Fitting a nanobody to a copper(I)-binding protein

The surface covered by this nanobody lay on a copper(I)-binding protein from Chromatiaceae. It was made mostly of strands, with a few adjoining loops, and its chemistry was mixed: methionines and other nonpolar side chains sat among arginines, glutamates and histidines.

The target had this sequence: MPGYASPLLAATLFTALSFSALGAEVSIGDPYARAVPPGQPNSAVFMSLENQTGENQALVGAESAVSEVVELHTHVEEDGMMRMRRIEKIEVPAGETVTLKPGGLHVMLIGLKQPLEPGDTVDLTLTFEDGSRIPVEAPVRRIEVQMQRTAH

The nanobody began as this one: QVQLVESGGGLVQAGGSLRLSCAASGFTSSISIMHWYRQAPGKEREWVAAIFVDDGYTHYADSVKGRFTISRDNAKNTVYLQMNSLKPEDTAVYYCNVLADNPFGGWTNYWGQGTQVTVSS

Computed backbone of the complex, before any changes:
Amino acid sequence: MPGYASPLLAATLFTALSFSALGAEVSIGDPYARAVPPGQPNSAVFMSLENQTGENQALVGAESAVSEVVELHTHVEEDGMMRMRRIEKIEVPAGETVTLKPGGLHVMLIGLKQPLEPGDTVDLTLTFEDGSRIPVEAPVRRIEVQMQRTAH
Amino acid sequence: QVQLVESGGGLVQAGGSLRLSCAASGFTSSISIMHWYRQAPGKEREWVAAIFVDDGYTHYADSVKGRFTISRDNAKNTVYLQMNSLKPEDTAVYYCNVLADNPFGGWTNYWGQGTQVTVSS
């Protein structure tokens, strides 16, 4: 009785988890720290955050050795009064640029441990919600403060 | 006119307690952060604690953590520093500092005149 069976080729499906290089990190543009007179307890860091990663991102923290505390802040206007507000994160939607600027979003430096004079550099590390950490060198600049208006 | 009036300093034995107060008045913009600083003889002024007025979030220097408590009374626009388990090393002039928002998008820090705290051994 001729019986020949071709062996079944068992194709082992090898599922390779391909770890593609994820898209570029959020890009940091024009970082700078506000110069403050000696003995002043606070300053801030400003920059632009450009998200070309293809996914929504959020800045969730920052660290720097120049101050006791580093926080994310915004300003809001309520009843004609500007109010600084601590926030947990700064959203940076996919394909968008978010600007941290005087009078708006900023990285707040609380309890400065050293002077911040023009010519100095503030080193900080930004932490994003996806776990990425981005080192930033922020030159200290004198900011041209808009002329303050005296309240009646 | 802007005024910061500190009170509650004095002489206390080591292990004792004091409560400092800072009453803020005359501000035309929002107070956002209130601080305590101190300056011991022959030393640079150092940060002690901060409180965020909006939500009451607090920060402390390591040297005072667990012994000092910063708090506020929004109805009186007053910040307090409860100082417990005082040590001779806590001897200093204690300064209130207030960060007030500028209505045009900046801020200004204001300093009080200071109150002396002396901790005897």

All structures and outcomes here were predicted by computation, and nothing was measured in an experiment. Residues are numbered sequentially along each chain, without an antibody scheme. In each round, a script made one swap in the best design so far, which we will call the template.

We began in the binder's CDR3 with N102V, at an asparagine that only grazed the target's Met82. The prediction was essentially unchanged, and the starting design remained the template. The valine found no lasting partner, while the binder's Ser30 and Asp101 lost their packing on the target's Arg83 and Met84, respectively. Position 102 probably lay too far toward the edge to matter much.

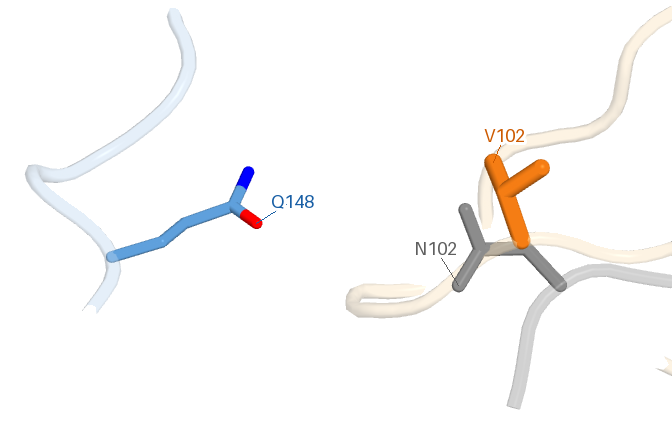
The N102V swap is shown with target Gln148, with the old side chain in gray, the new one in orange and the target in blue. Here and below, any dashes link polar atoms that lie close in one sampled model; the description keeps to bonds found in a majority of the models.

The second round tried Y57S in CDR2, where the tyrosine rested against the target's Arg86. This brought a large predicted loss, and the swap was dropped. Serine hardly reached the arginine, and new packing of binder Asp54 on target Arg85 did not compensate. An aromatic ring offers a broad face for an arginine to lie against, and removing that face was the likely cost.

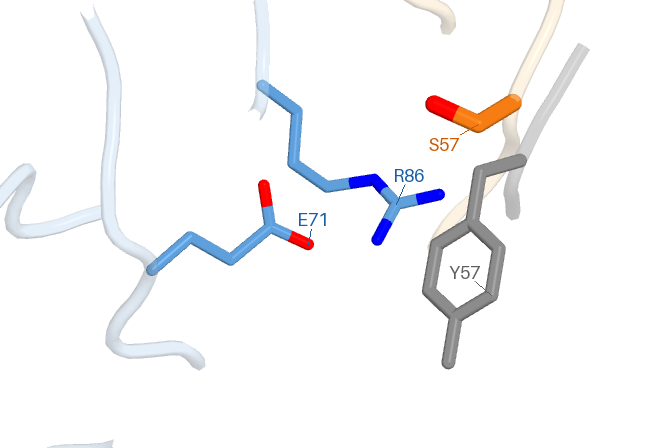
The Y57S swap is shown with target Glu71 and Arg86.

Next came N102S, again at the CDR3 asparagine that brushed the target's Met82. It made no appreciable predicted difference and was not kept. Serine touched Met82 just as lightly. Elsewhere, the binder's Asp54 packed on target Arg85 but also came near the like charge of target Glu78. Exchanging small polar residues at so faint a contact apparently changed little.

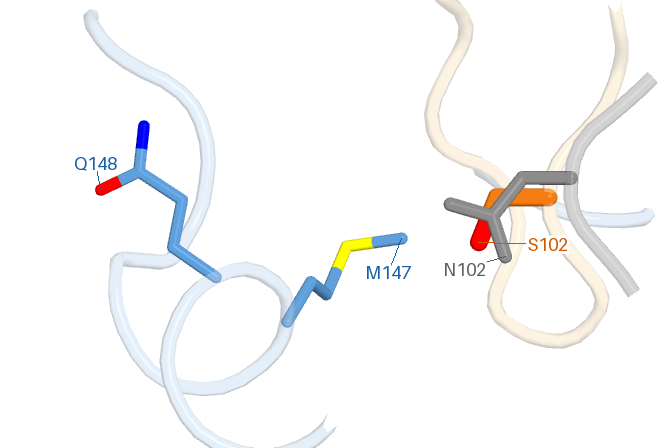
The N102S swap is shown with target Met147 and Gln148.

Further along CDR3, F104Y added a hydroxyl to a ring that lay against the target's Gln148 and Arg149. The result was level with the template, so phenylalanine stayed. The tyrosine leaned on target Met147 and Gln148, and binder Asp54 made the same new contacts as in the previous round. This stretch near the end of the target chain seemed to accept either ring.

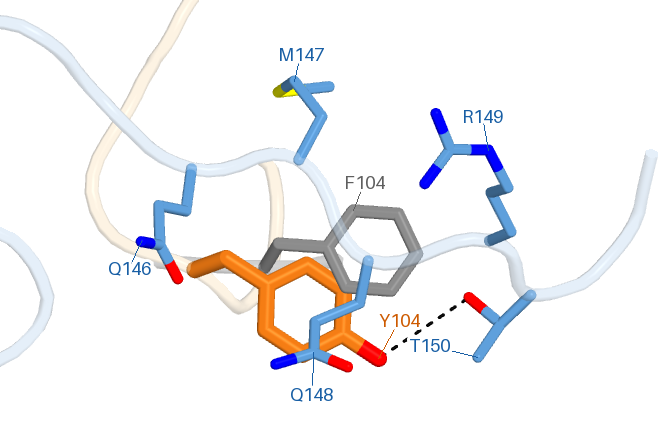
The F104Y swap is shown with target residues Gln146 through Thr150.

In round five, W107M replaced a CDR3 tryptophan that spanned the target's Ser43, Ala44, Met84 and Met108. A predicted loss followed, and the tryptophan was retained. Methionine still reached Ser43 and Met108 but gave up Ala44 and Met84, and the binder's Asp101 came away from target Arg83. Although methionine is hydrophobic too, its thin, flexible chain probably could not cover a patch that suited a wide, rigid ring system.

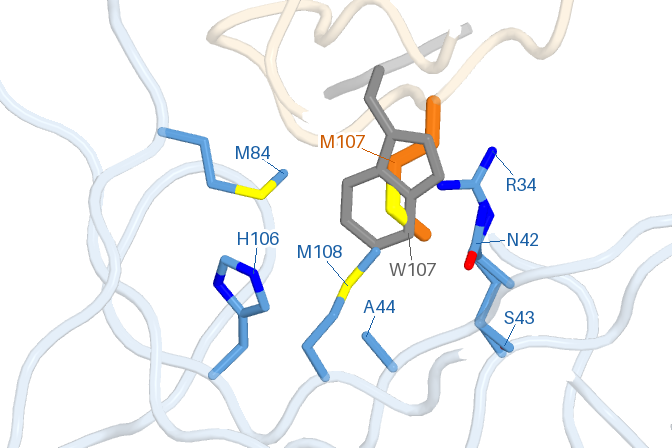
The W107M swap is shown with target residues including Ser43, Ala44, Met84 and Met108.

Back in CDR2, D54W changed an aspartate that formed a salt bridge with the target's Arg85. The outcome was a predicted loss, leaving the template as it was. Tryptophan did lie against Arg85, but the salt bridge was gone, as was the packing of binder Asp101 on target Arg83 and Met84. At this position, an opposite charge appeared to be worth more than a large contact surface.

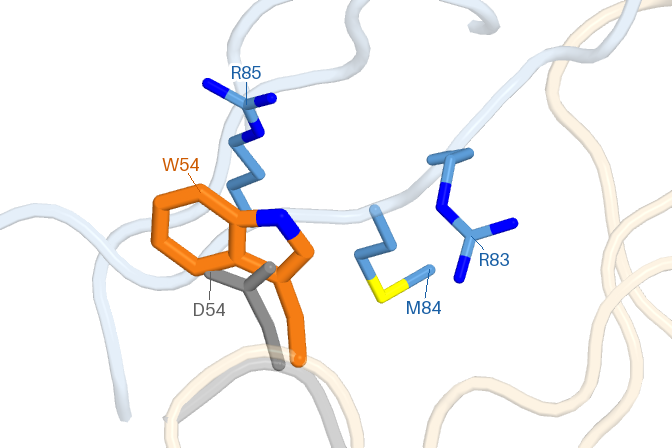
The D54W swap is shown with target Arg83, Met84 and Arg85.

Round seven made the swap D101W in CDR3. The aspartate had lain along the target's Met82, Arg83 and Met84, with hydrogen bonds to His75 and the backbone of Met84. The prediction showed neither gain nor loss, and the swap was set aside. The new tryptophan packed only on Met82. The binder's Trp107 picked up target His75 and Met82 while leaving Ser43, and binder Ser30 and Leu99 lost their packing on target Arg83 and Asn42, respectively. The new contacts may have roughly paid for the old ones.

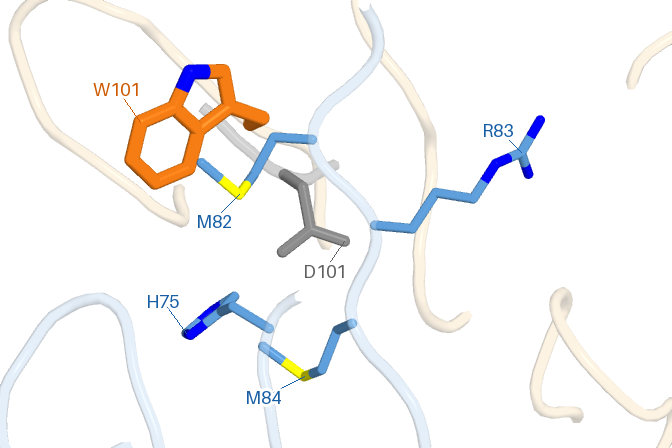
The D101W swap is shown with target His75, Met82, Arg83 and Met84.

Then came N109D, near the end of CDR3, where the asparagine sat against the target's Pro41 and hydrogen-bonded to Asn42. This gave a predicted gain, and the design with Asp109 became the template. Aspartate kept the same contacts, and the only other change was that binder Asp101 stopped packing on target Met84. The contacts therefore did not explain the gain, although a charged carboxylate may accept a stronger hydrogen bond than an amide does.

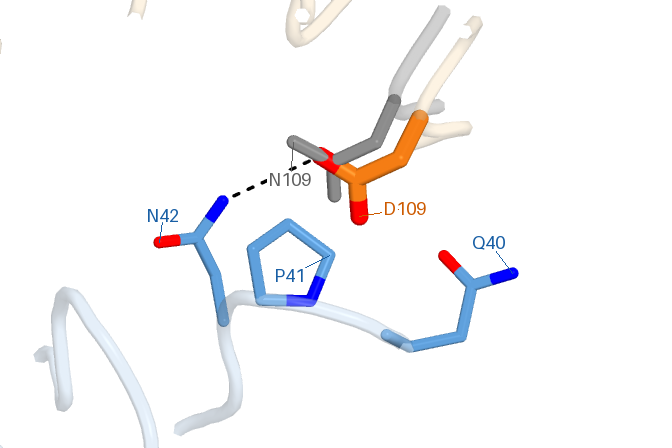
The N109D swap is shown with target Gln40, Pro41 and Asn42.

On that template, Y57F removed the hydroxyl from the CDR2 tyrosine lying against the target's Arg86. The result was a predicted gain, so Phe57 was carried forward with Asp109. The ring stayed on Arg86, though a hydrogen bond from binder His35 to target Asn42 disappeared. Taken with the serine result, this suggested that the ring was the useful part of the tyrosine. Why shedding the hydroxyl helped was not evident from the contacts.

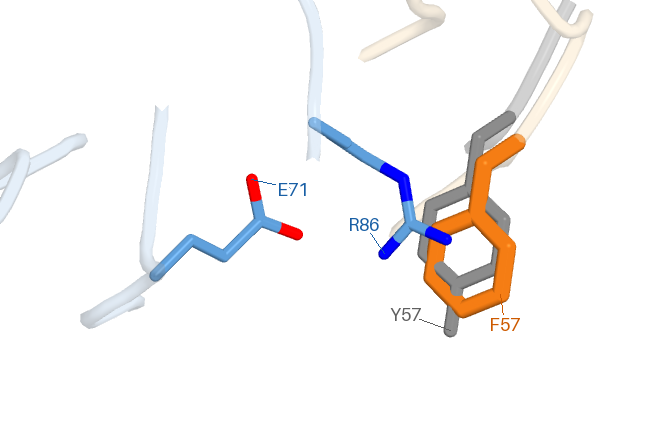
The Y57F swap is shown with target Glu71 and Arg86.

Round ten tried D109I, replacing the CDR3 aspartate that touched the target's Pro41 and hydrogen-bonded to Asn42. The predicted loss was large, and aspartate stayed. The complex could not be modelled with confidence, so there were no new contacts to interpret. One plausible reading is that a branched, nonpolar side chain could not supply the hydrogen bond that both asparagine and aspartate had made.

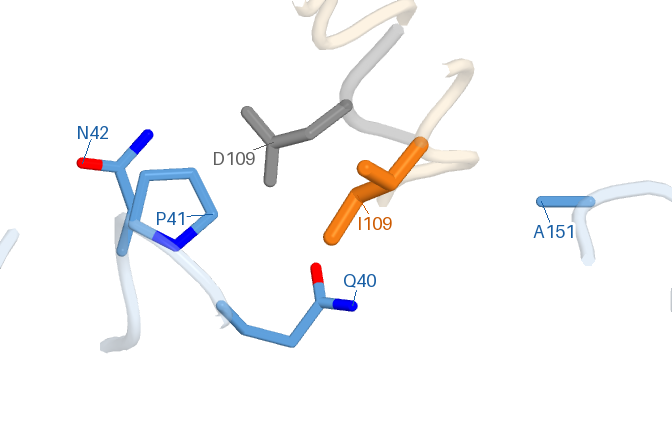
The D109I swap is shown with target Gln40, Pro41, Asn42 and Ala151.

At the base of CDR3, N97M altered an asparagine that only skimmed the target's Pro41 and Asn42. It came out as a predicted loss and was discarded. Methionine settled against Pro41, and binder Asp54 gained a salt bridge to target Arg83, while binder Ser32 lost its packing on target Met84. These changes gave no clear explanation, but the longer side chain may have disturbed the fit nearby.

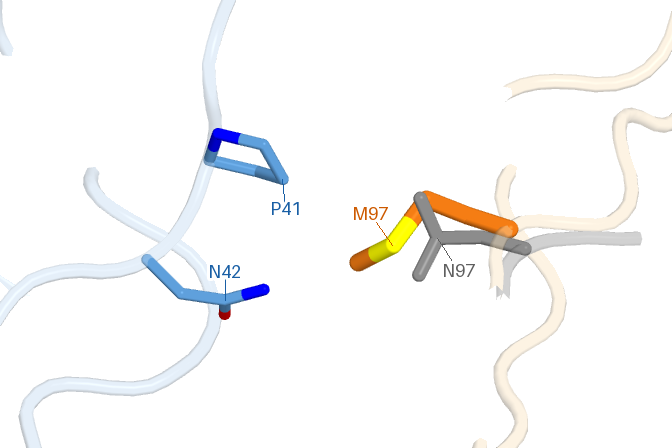
The N97M swap is shown with target Pro41 and Asn42.

The twelfth round brought F52N in CDR2. In the current template, this phenylalanine touched the target's Glu71, His73, Arg86 and Ile110. The swap produced a predicted gain, and Asn52 joined Phe57 and Asp109 in the template. Asparagine kept the contact with Arg86 and formed a hydrogen bond to Glu71. Around it, binder Ile33 packed on target Ile110, binder His35 regained its hydrogen bond to target Asn42, and binder Asp54 made a salt bridge to target Arg83, although binder Ser32 slipped off target Met84. An amide was probably a better neighbour for the charged Glu71 than a nonpolar ring, and its smaller size may have let nearby residues settle.

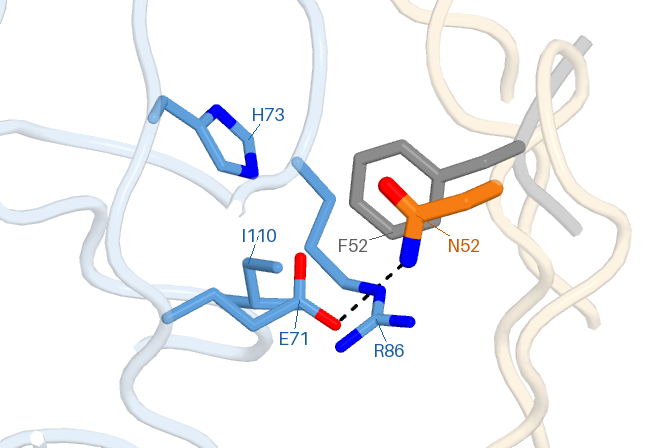
The F52N swap is shown with target Glu71, His73, Arg86 and Ile110.

Over in CDR1, S30T added a methyl group to a serine that leaned on the target's Arg83. The prediction held about steady, and the template kept its serine. Threonine preserved that contact and added a hydrogen bond to the backbone of target Met82. Such a bond can be worth little when it merely replaces one to water, which may have been the case here.

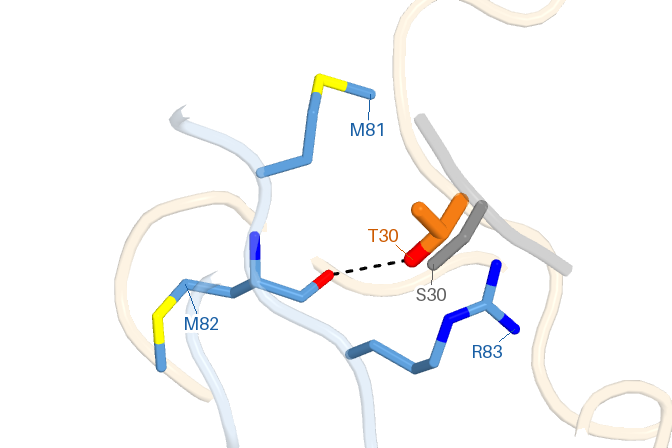
The S30T swap is shown with target Met81, Met82 and Arg83.

With D101L we returned to the CDR3 aspartate, which by now packed on the target's Arg83 and hydrogen-bonded to the backbone of Met84. A predicted gain put Leu101 into the template. Leucine gave up the hydrogen bond but lay along Met82, Arg83 and Met84. The binder's Ser30, Ser32 and His35 gained packing on the target's Met81, Met84 and Pro41, respectively, while binder Asp54 lost its salt bridge to Arg83. This methionine-rich strand likely suited a medium-sized hydrophobic side chain. The bulkier tryptophan, tried on an earlier template, had reached only Met82.

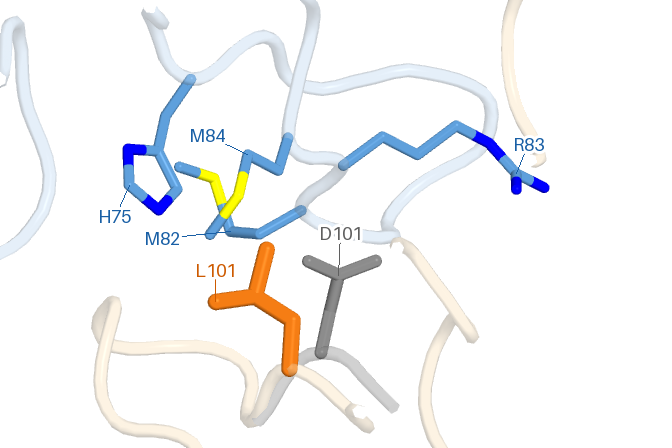
The D101L swap is shown with target His75, Met82, Arg83 and Met84.

Next door, N102I replaced the binder asparagine that still made only glancing contact with the target's Met82. No real predicted change resulted, and the template stood. Isoleucine found no stable contact with the target. As with valine and serine, the simplest inference was that this position contributed little to the interface.

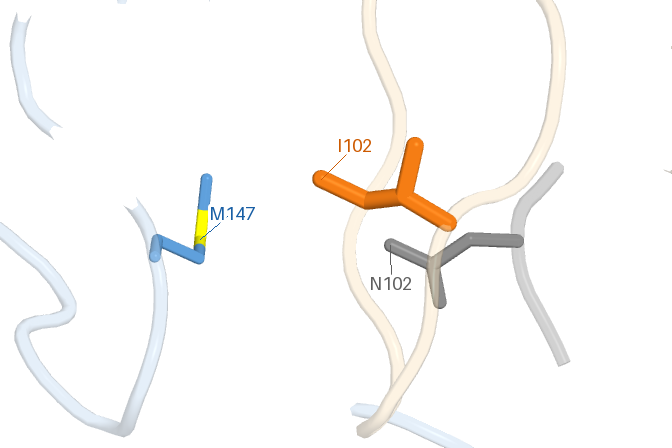
The N102I swap is shown with target Met147.

The best design overall therefore carried N109D, Y57F, F52N and D101L. Together they gave a large predicted gain over the start, with a confidently modelled interface.

Its sequence was: QVQLVESGGGLVQAGGSLRLSCAASGFTSSISIMHWYRQAPGKEREWVAAINVDDGFTHYADSVKGRFTISRDNAKNTVYLQMNSLKPEDTAVYYCNVLALNPFGGWTDYWGQGTQVTVSS

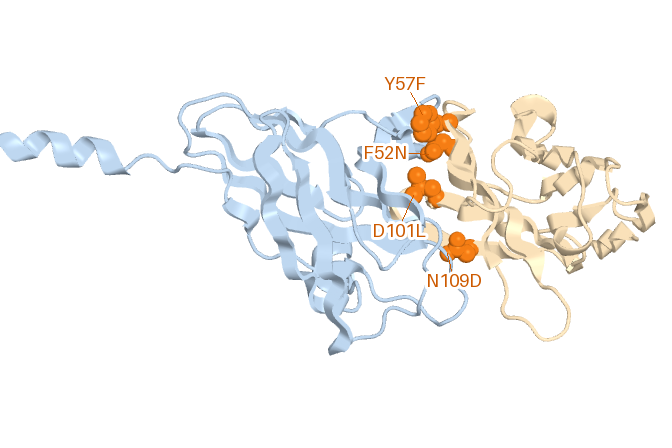
The whole final complex is shown with the target in pale blue, the binder in pale orange and the side chains changed by F52N, Y57F, D101L and N109D as orange spheres.

So what did this target want from a binder? In CDR3, the predictions favored hydrophobic cover for the target's methionines: a leucine at 101 along Met82 and Met84, and a broad tryptophan at 107 reaching from Ser43 and Ala44 to Met84 and Met108. At binder position 109 they favored a hydrogen-bonding partner for target Asn42, with aspartate the best of those tried. In CDR2 they favored a small amide at 52 facing target Glu71, a negative charge at 54 for target Arg85, and an aromatic ring at 57, preferably phenylalanine, against target Arg86. The binder's Tyr37, Trp47, Asp55, His59 and Trp111 also made contacts in both the starting and final models, but were never varied.

The predictions argued against shrinking the rings at binder positions 57 and 107 to serine and methionine, trading the charge at 54 for bulk, or putting hydrophobic side chains such as methionine at 97 and isoleucine at 109 beside the target's Pro41 and Asn42. They were largely indifferent to the swaps tried at binder positions 30, 102 and 104. Overall, they favored nonpolar side chains of suitable size over the methionines and polar partners for the target's Glu71, Asn42 and Arg85.